The target is a MoaD/ThiS family protein, and the binder is a nanobody. Residues are numbered sequentially along each chain as shown.

Target: MKIQLRLYADFEEKMPSTLEEDGSASIEFEKGAEVKDILDRYKISYEDAYVILLNGRHAKKETLLIEGAELCIFPPVVGG
Starting design: EVQLVESGGGLVQAGGSLRLSCVASGIDISTGFVAWYRQPPGNERDWVATIQGGSPYYADSVKGRFTVSRDNAKNTLYLQMNSLEPEDTATYYCWDNDGDIWGQGTLVTVSS

Predicted starting complex, target first:
Amino acid sequence: MKIQLRLYADFEEKMPSTLEEDGSASIEFEKGAEVKDILDRYKISYEDAYVILLNGRHAKKETLLIEGAELCIFPPVVGG
Amino acid sequence: EVQLVESGGGLVQAGGSLRLSCVASGIDISTGFVAWYRQPPGNERDWVATIQGGSPYYADSVKGRFTVSRDNAKNTLYLQMNSLEPEDTATYYCWDNDGDIWGQGTLVTVSS
């Protein structure tokens, strides 16, 4: 199953080297995976996943991923 | 105490423009994550735009038409909406992550 991943601000450096034209990355995951599995894969602490959006809607680290969805993750603003 | 107040909504014809304001009290939005969301009738609230670290970010559906900005001296977040379409009809909310607080919303209706 695939999703489109966007990591913003300080997380941009964690993006895969291969990106789509729009700057997102197409990544594959197992059926039944949650947002936290993506956080673990990209070494983002759960506290640093400050705002999580799945298809433009607030999500939590326990939210199930959806085929073809866009997952957006923002860090804390002040970089602290 | 901590409060977000949206304003600027109204009835506008397709192709028109509106500018929304979100005035924050009791919290400094210049250092937080503040964003615009919208809730179309009968639907959930969808993210529209944010400013993060001084950079604007947009949902694909509004890129090129909407501009988010912030006036730190007035502690106010703005959303300039141009080339409005009937699909933009929604109640628009301001949200601040640090306070985990929503405003009351301002209704935007776009007629054909």

Every structure here, and every verdict on how well a design binds, is computed from a modelled interface, not measured.

Take the starting design as the first baseline. Residue 98 of the binder sits in CDR3 and carries a negative charge. What does Asp98→Ser, a swap to a small neutral side chain, do?

Prediction: the mutation is neutral, and the baseline stays as it is. Asp98 hydrogen-bonds to the target's Tyr50, whereas Ser98 only grazes that residue. The binder's Phe33 also stops packing against Tyr50. Perhaps the shorter serine cannot reach as far, but the lost contacts cost nothing visible in the ranking.

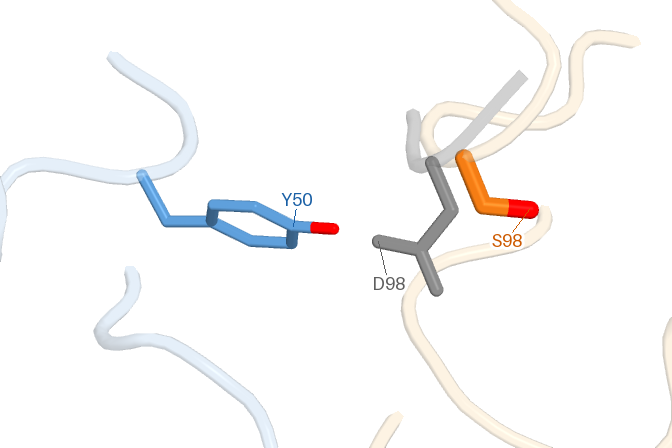
Asp98→Ser beside the target's Tyr50, with the old side chain in gray, the new one in orange and the target in blue. Here and below, any dashes link polar atoms that lie close in one sampled model; a bond that most other predictions lack is treated as absent in the text.

Now move to CDR1, with two mutations at once: Thr31→Tyr + Phe33→Met. One adds an aromatic ring and the other removes one. How does the pair fare?

Prediction: this variant ranks worse and is set aside. In the baseline, Thr31 has no steady contact with the target, while Phe33 packs against the target's Tyr50, Val51 and Phe74. The model cannot place either new side chain reliably, so the contacts offer no firm explanation, and the two mutations cannot be judged separately.

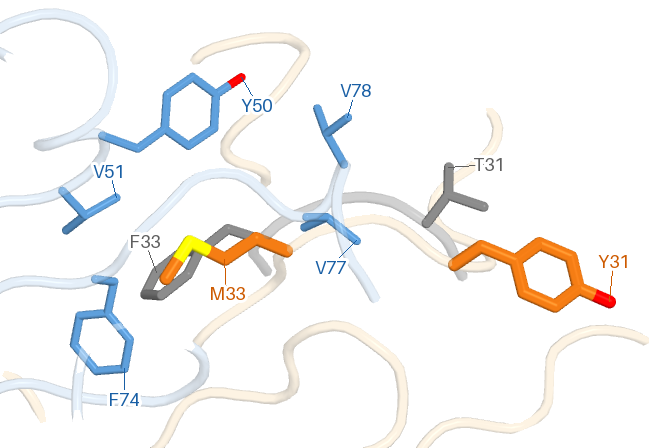
Thr31→Tyr and Phe33→Met, drawn with the target's Tyr50, Val51, Phe74, Val77 and Val78.

Residue 52 lies in CDR2. Glutamine is polar and flexible; histidine is polar too, but has a ring. What follows from Gln52→His?

Prediction: neutral, so the baseline is unchanged. Gln52 packs against the target's Phe74 and Val77, and its side chain hydrogen-bonds to the backbone of Pro75. His52 does all of this and also packs against Pro75. The likely reason for the tie is that both side chains can combine polar and packing contacts here.

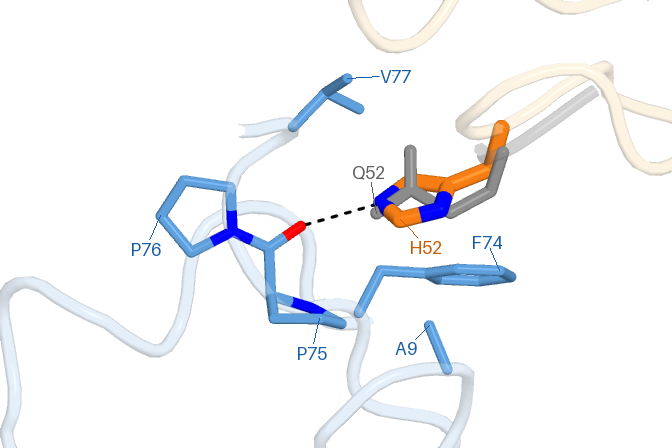
Gln52→His near the target's Ala9, Phe74, Pro75, Pro76 and Val77.

Back in CDR3, residue 97 is a short, neutral asparagine. What if it becomes long and positively charged, as in Asn97→Arg?

Prediction: the mutation is beneficial. The variant ranks better and becomes the new baseline, so Arg97 is carried forward. Asn97 hydrogen-bonds to the target's Tyr50 and packs against Tyr50 and Val51. Arg97 keeps the packing, but its side chain now hydrogen-bonds to the backbone of Tyr50. Phe33 loses its packing on Tyr50 along the way. A plausible reason for the gain is arginine's longer reach, which lets it pack and hydrogen-bond together.

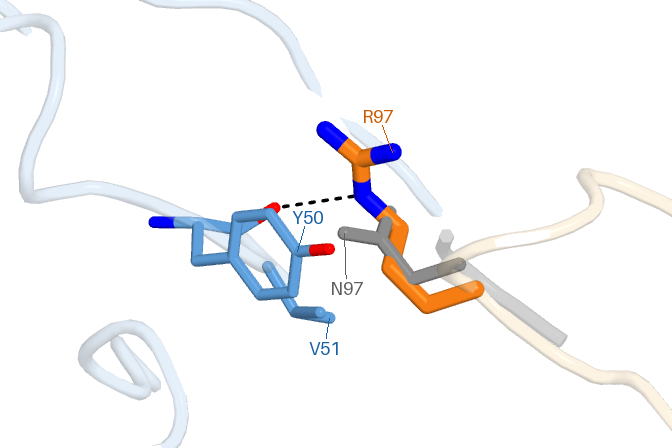
Asn97→Arg beside the target's Tyr50 and Val51.

With Arg97 in place, consider one mutation in CDR1 and one in CDR3: Gly32→Lys + Trp95→Gln. What does the pair do?

Prediction: it ranks far worse, and the baseline holds. Residue 32 grazes the target's Val77 both before and after. Trp95, by contrast, packs against the target's Val51 and His58, and Gln95 merely grazes His58. The binder's Trp102 loses its packing on His58 as well. Losing a large aromatic surface at 95 probably matters, though the pair does not isolate it.

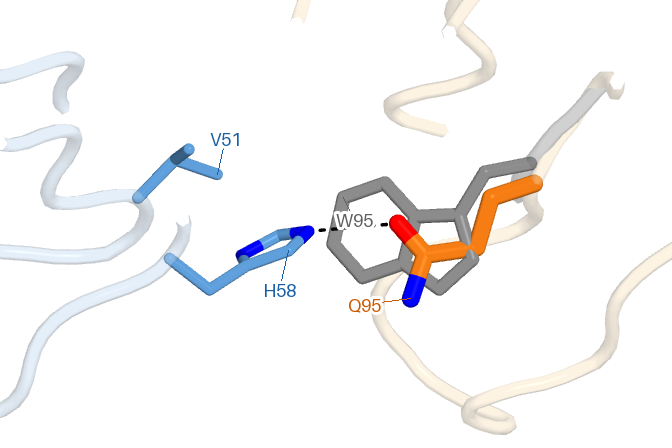
Trp95→Gln with the target's Val51 and His58.

Tyr57 is in CDR2. Methionine is also sizeable, but flexible and without a ring or hydroxyl. How does Tyr57→Met rank?

Prediction: worse, so Tyr57 stays. Both side chains pack against the target's Tyr8 and Phe74. The one recorded loss is next door, where the binder's Gln52 no longer packs against Phe74. These contacts do not clearly explain the drop.

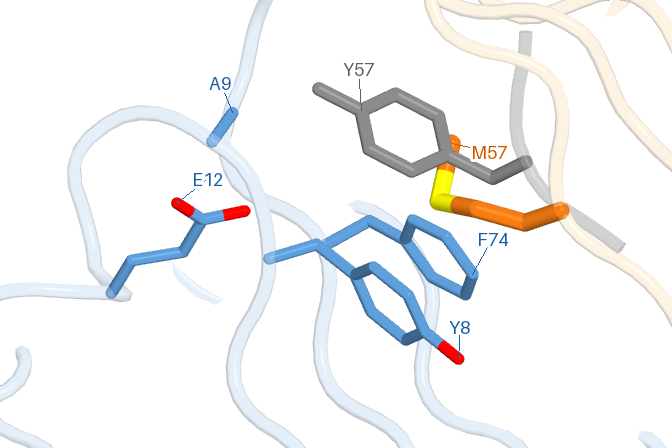
Tyr57→Met among the target's Tyr8, Ala9, Glu12 and Phe74.

Return to residue 97. Leucine is greasy, uncharged and shorter than arginine. What is the effect of Arg97→Leu?

Prediction: strongly deleterious; the variant ranks far worse and Arg97 remains. Arg97 hydrogen-bonds through its side chain to the backbone of the target's Tyr50 and packs against Tyr50 and Val51. Leu97 has no reliably modelled position. One likely factor is that leucine's side chain can neither hydrogen-bond nor carry charge.

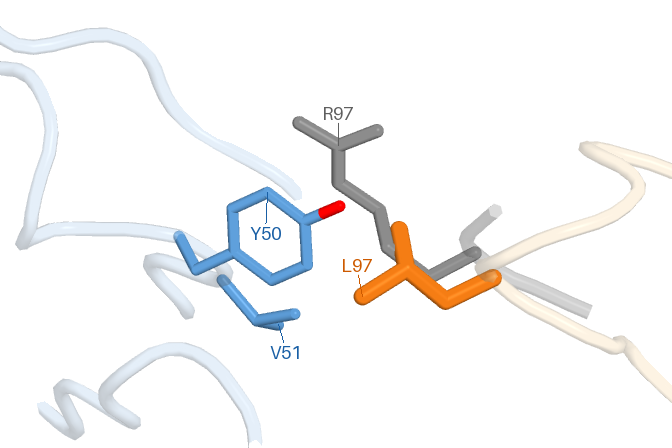
Arg97→Leu beside the target's Tyr50 and Val51.

What if residue 97 goes back to the starting asparagine while a nearby CDR3 glycine gains a methyl group, as in Arg97→Asn + Gly99→Ala?

Prediction: the variant ranks worse, and the baseline is kept. Asn97 still packs against the target's Tyr50 and Val51, but the side-chain hydrogen bond to the backbone of Tyr50 is gone. Residue 99 has no steady contact in either form. The shorter asparagine is a reasonable suspect, given how the reverse mutation fared, but Gly99→Ala cannot be cleared.

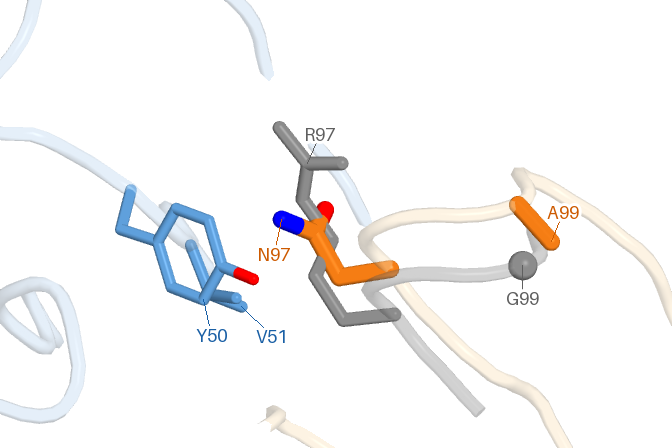
Arg97→Asn and Gly99→Ala, with the target's Tyr50 and Val51.

Here is a variant that enlarges one side chain and shrinks another: Gln52→Tyr in CDR2 + Trp95→Thr in CDR3. Where does it land?

Prediction: far worse, with no change to the baseline. Tyr52 gathers contacts, packing against the target's Tyr50, Phe74, Pro75, Pro76 and Val77, with side-chain hydrogen bonds to the backbone of Pro75 and Val77. Thr95, however, gives up Trp95's packing on Val51 and only grazes His58. Arg97 gains a hydrogen bond from its own backbone to His58, while Asp98 loses its bond to Tyr50. The added contacts evidently do not rescue the variant; the lost bulk at 95 may be why, but the mutations were not separated.

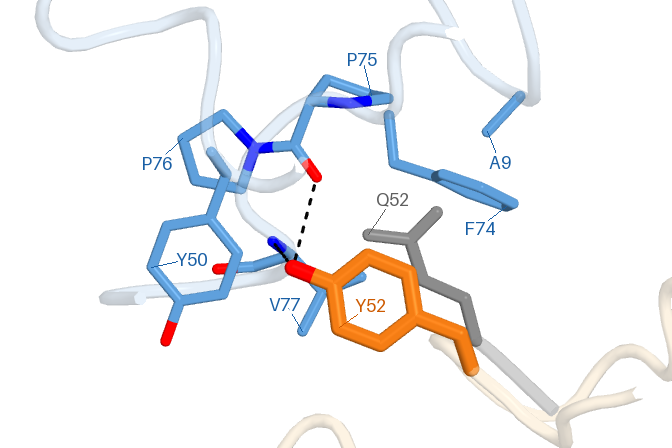
Gln52→Tyr among the target's Ala9, Tyr50, Phe74, Pro75, Pro76 and Val77.

At position 57 again, isoleucine is branched, greasy and smaller than tyrosine. What does Tyr57→Ile do?

Prediction: it is neutral, and the baseline keeps its tyrosine. Ile57 packs against the target's Tyr8 and Phe74, just as Tyr57 does. The simplest inference is that a compact hydrophobic side chain can cover the same surface without the ring.

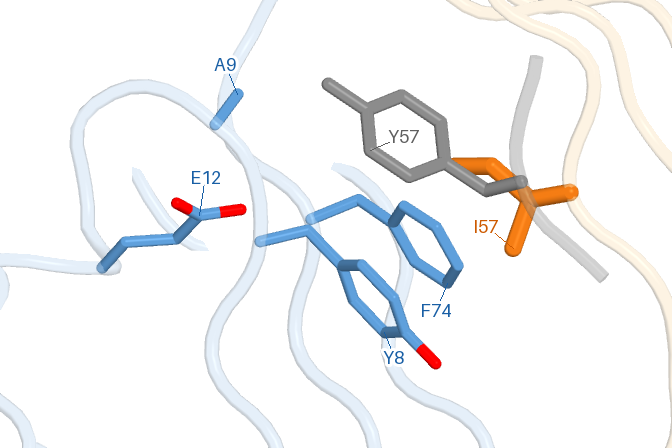
Tyr57→Ile near the target's Tyr8, Ala9, Glu12 and Phe74.

Now a pair spanning CDR1 and CDR3: Gly32→Tyr + Arg97→Asp. The first adds bulk, and the second reverses a charge. What is the result?

Prediction: the variant ranks far worse and is dropped. Gly32 only grazes the target's Val77, whereas Arg97 both packs against Tyr50 and Val51 and hydrogen-bonds to the backbone of Tyr50. Neither replacement is placed with confidence. Swapping positive for negative at 97 is a plausible cause, but the new tyrosine could contribute too.

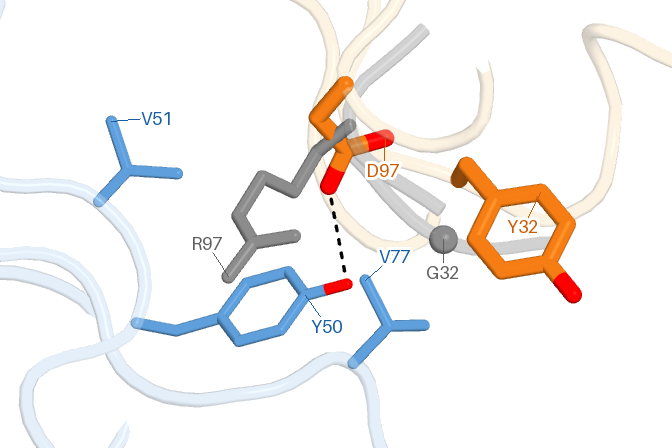
Gly32→Tyr and Arg97→Asp, with the target's Tyr50, Val51 and Val77.

How small and polar can residue 57 become? Try Tyr57→Thr.

Prediction: neutral again, with the baseline unaltered. Thr57 still packs against the target's Tyr8 but not Phe74, and Gln52 loses its packing on Phe74 too. That second loss also accompanied methionine, which ranked worse, so it cannot by itself account for methionine's result. The position seems to tolerate a smaller side chain.

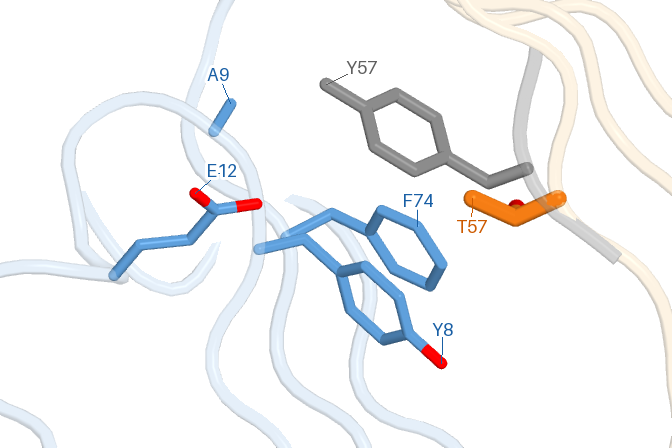
Tyr57→Thr with the target's Tyr8, Ala9, Glu12 and Phe74.

Does residue 52 need a polar side chain? Gln52→Met keeps the length but removes the hydrogen-bonding group.

Prediction: the mutation is neutral, and Gln52 stays in the baseline. Met52 packs against the target's Phe74, Pro75 and Val77, but the side-chain hydrogen bond to the backbone of Pro75 disappears. Extra hydrophobic packing may compensate for that lost bond.

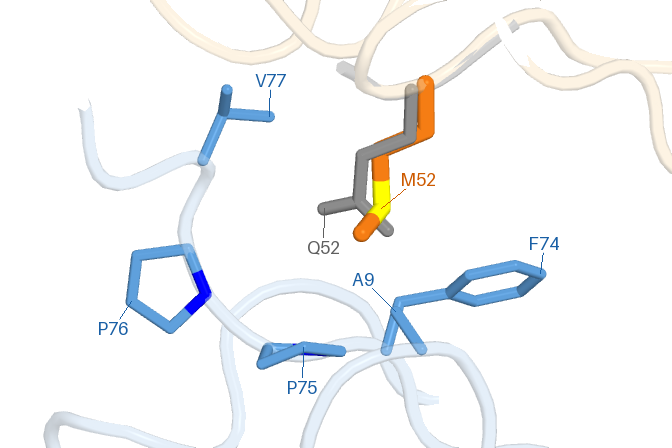
Gln52→Met near the target's Ala9, Phe74, Pro75, Pro76 and Val77.

Next, CDR1 and CDR2 change together: Phe33→Leu + Gln52→His. The first trades an aromatic ring for a smaller greasy side chain. What does the pair do to the ranking?

Prediction: it is strongly beneficial. The variant ranks far better, and both mutations join Arg97 in the new baseline. Leu33 packs against the target's Val51 and Phe74, as Phe33 did. His52 keeps Gln52's contacts, adds packing on Ala9 and Pro75, and hydrogen-bonds through its side chain to the backbone of both Pro75 and Pro76. The wider reach of His52 may help, yet histidine alone was neutral on the starting design, and Phe33→Leu was never tried alone. The credit belongs to the pair.

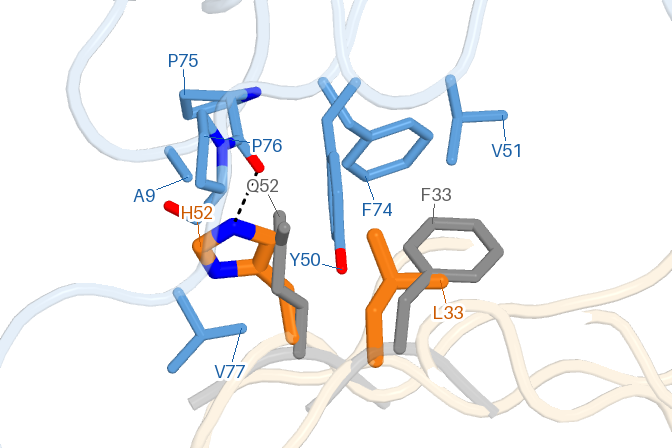
Phe33→Leu and Gln52→His among the target's Ala9, Tyr50, Val51, Phe74, Pro75, Pro76 and Val77.

On this new baseline, can a greasy side chain without a ring serve at position 95 of CDR3? The variant is Trp95→Leu.

Prediction: it ranks worse, so Trp95 stays. Leu95 loses the packing on the target's Val51 and only grazes His58. The binder's Leu33 picks up packing on Tyr50, which does not make up the difference. Since this mutation stands alone, the drop belongs to position 95, and leucine's smaller, non-aromatic surface is the likely reason.

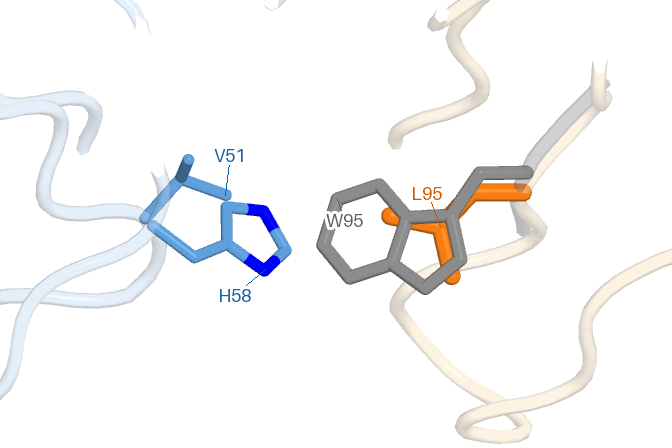
Trp95→Leu beside the target's Val51 and His58.

Could an aromatic side chain with a hydroxyl replace the arginine at 97? Consider Arg97→Tyr.

Prediction: far worse; the baseline keeps Arg97. Tyr97 still packs against the target's Tyr50 and Val51, but the hydrogen bond to the backbone of Tyr50 is lost. Packing alone therefore seems insufficient here, and the missing bond or positive charge may explain the fall.

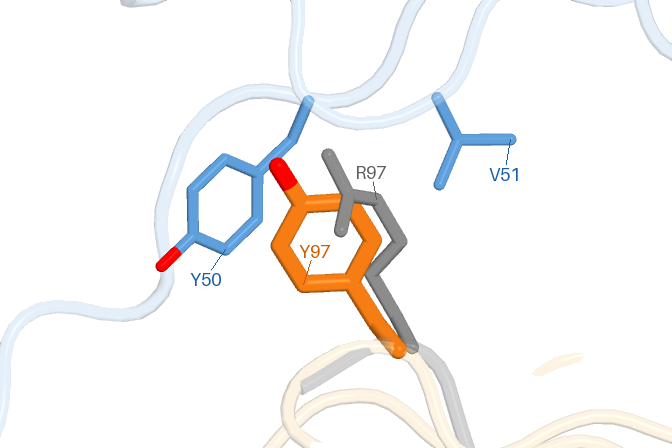
Arg97→Tyr with the target's Tyr50 and Val51.

Finally, pair a new negative charge in CDR2 with a smaller aromatic ring in CDR3: Gly53→Asp + Trp95→Phe. How does this compare?

Prediction: the variant ranks worse, leaving the baseline intact. Asp53 packs against the target's Val77, which Gly53 only grazes. Phe95 keeps the packing on His58 but loses Val51. The smaller ring may cover too little surface, though Asp53 could also be to blame.

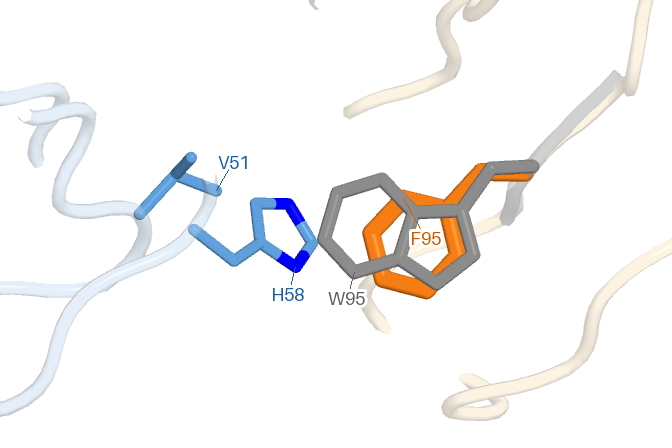
Trp95→Phe beside the target's Val51 and His58.

The overall best design is thus the starting sequence with Phe33→Leu + Gln52→His + Asn97→Arg, and it is predicted to rank far better than the start.

Final design: EVQLVESGGGLVQAGGSLRLSCVASGIDISTGLVAWYRQPPGNERDWVATIHGGSPYYADSVKGRFTVSRDNAKNTLYLQMNSLEPEDTATYYCWDRDGDIWGQGTLVTVSS

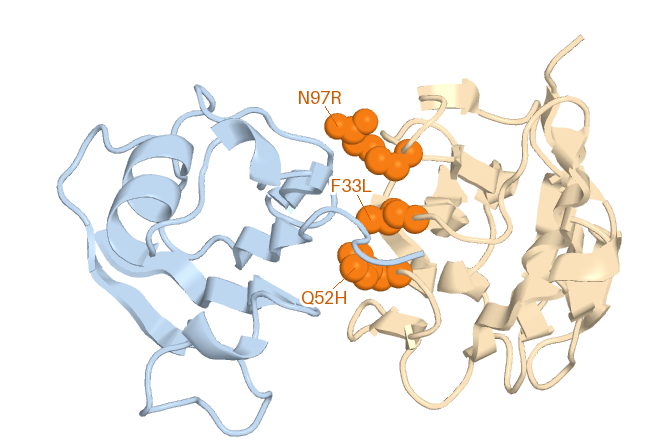
The whole modelled complex, with the target in pale blue, the binder in pale orange and the side chains that differ from the start as orange spheres.

What does this target want from a binder? In CDR3, the predictions favor a large aromatic side chain at 95, where tryptophan covers the target's Val51 and His58. All four replacements rank lower and lose Val51, though only leucine was tested alone. At 97 they favor arginine, which is long, positively charged and able to bond to the backbone of Tyr50 while packing. Asparagine, leucine, tyrosine and aspartate all fall short, the last with another mutation present. Position 98 is more forgiving, at least in the starting design, where serine matches aspartate.

In CDR2, residue 52 faces Phe74 and the loop from Pro75 to Val77. Glutamine, histidine and methionine all suit it, and histidine does best alongside Leu33. Position 57 accepts tyrosine, isoleucine or threonine, but methionine is best avoided. In CDR1, leucine at 33 is favored together with His52, while methionine appears only in a losing pair. Changes at Gly32 also appear only in losing pairs, so its own role is unsettled.

The framework contributes modelled contacts that were never put to the test. Glu44 and Asp46 form salt bridges with the target's Arg57, Tyr37 and Trp102 pack on His58, and Trp47 packs around Phe74. Keeping negative charge opposite Arg57 and aromatic side chains near His58 is a sensible default. Above all, the predictions advise against trading away Trp95 or Arg97, and against counting contacts alone: Tyr97 keeps its packing and still ranks far worse.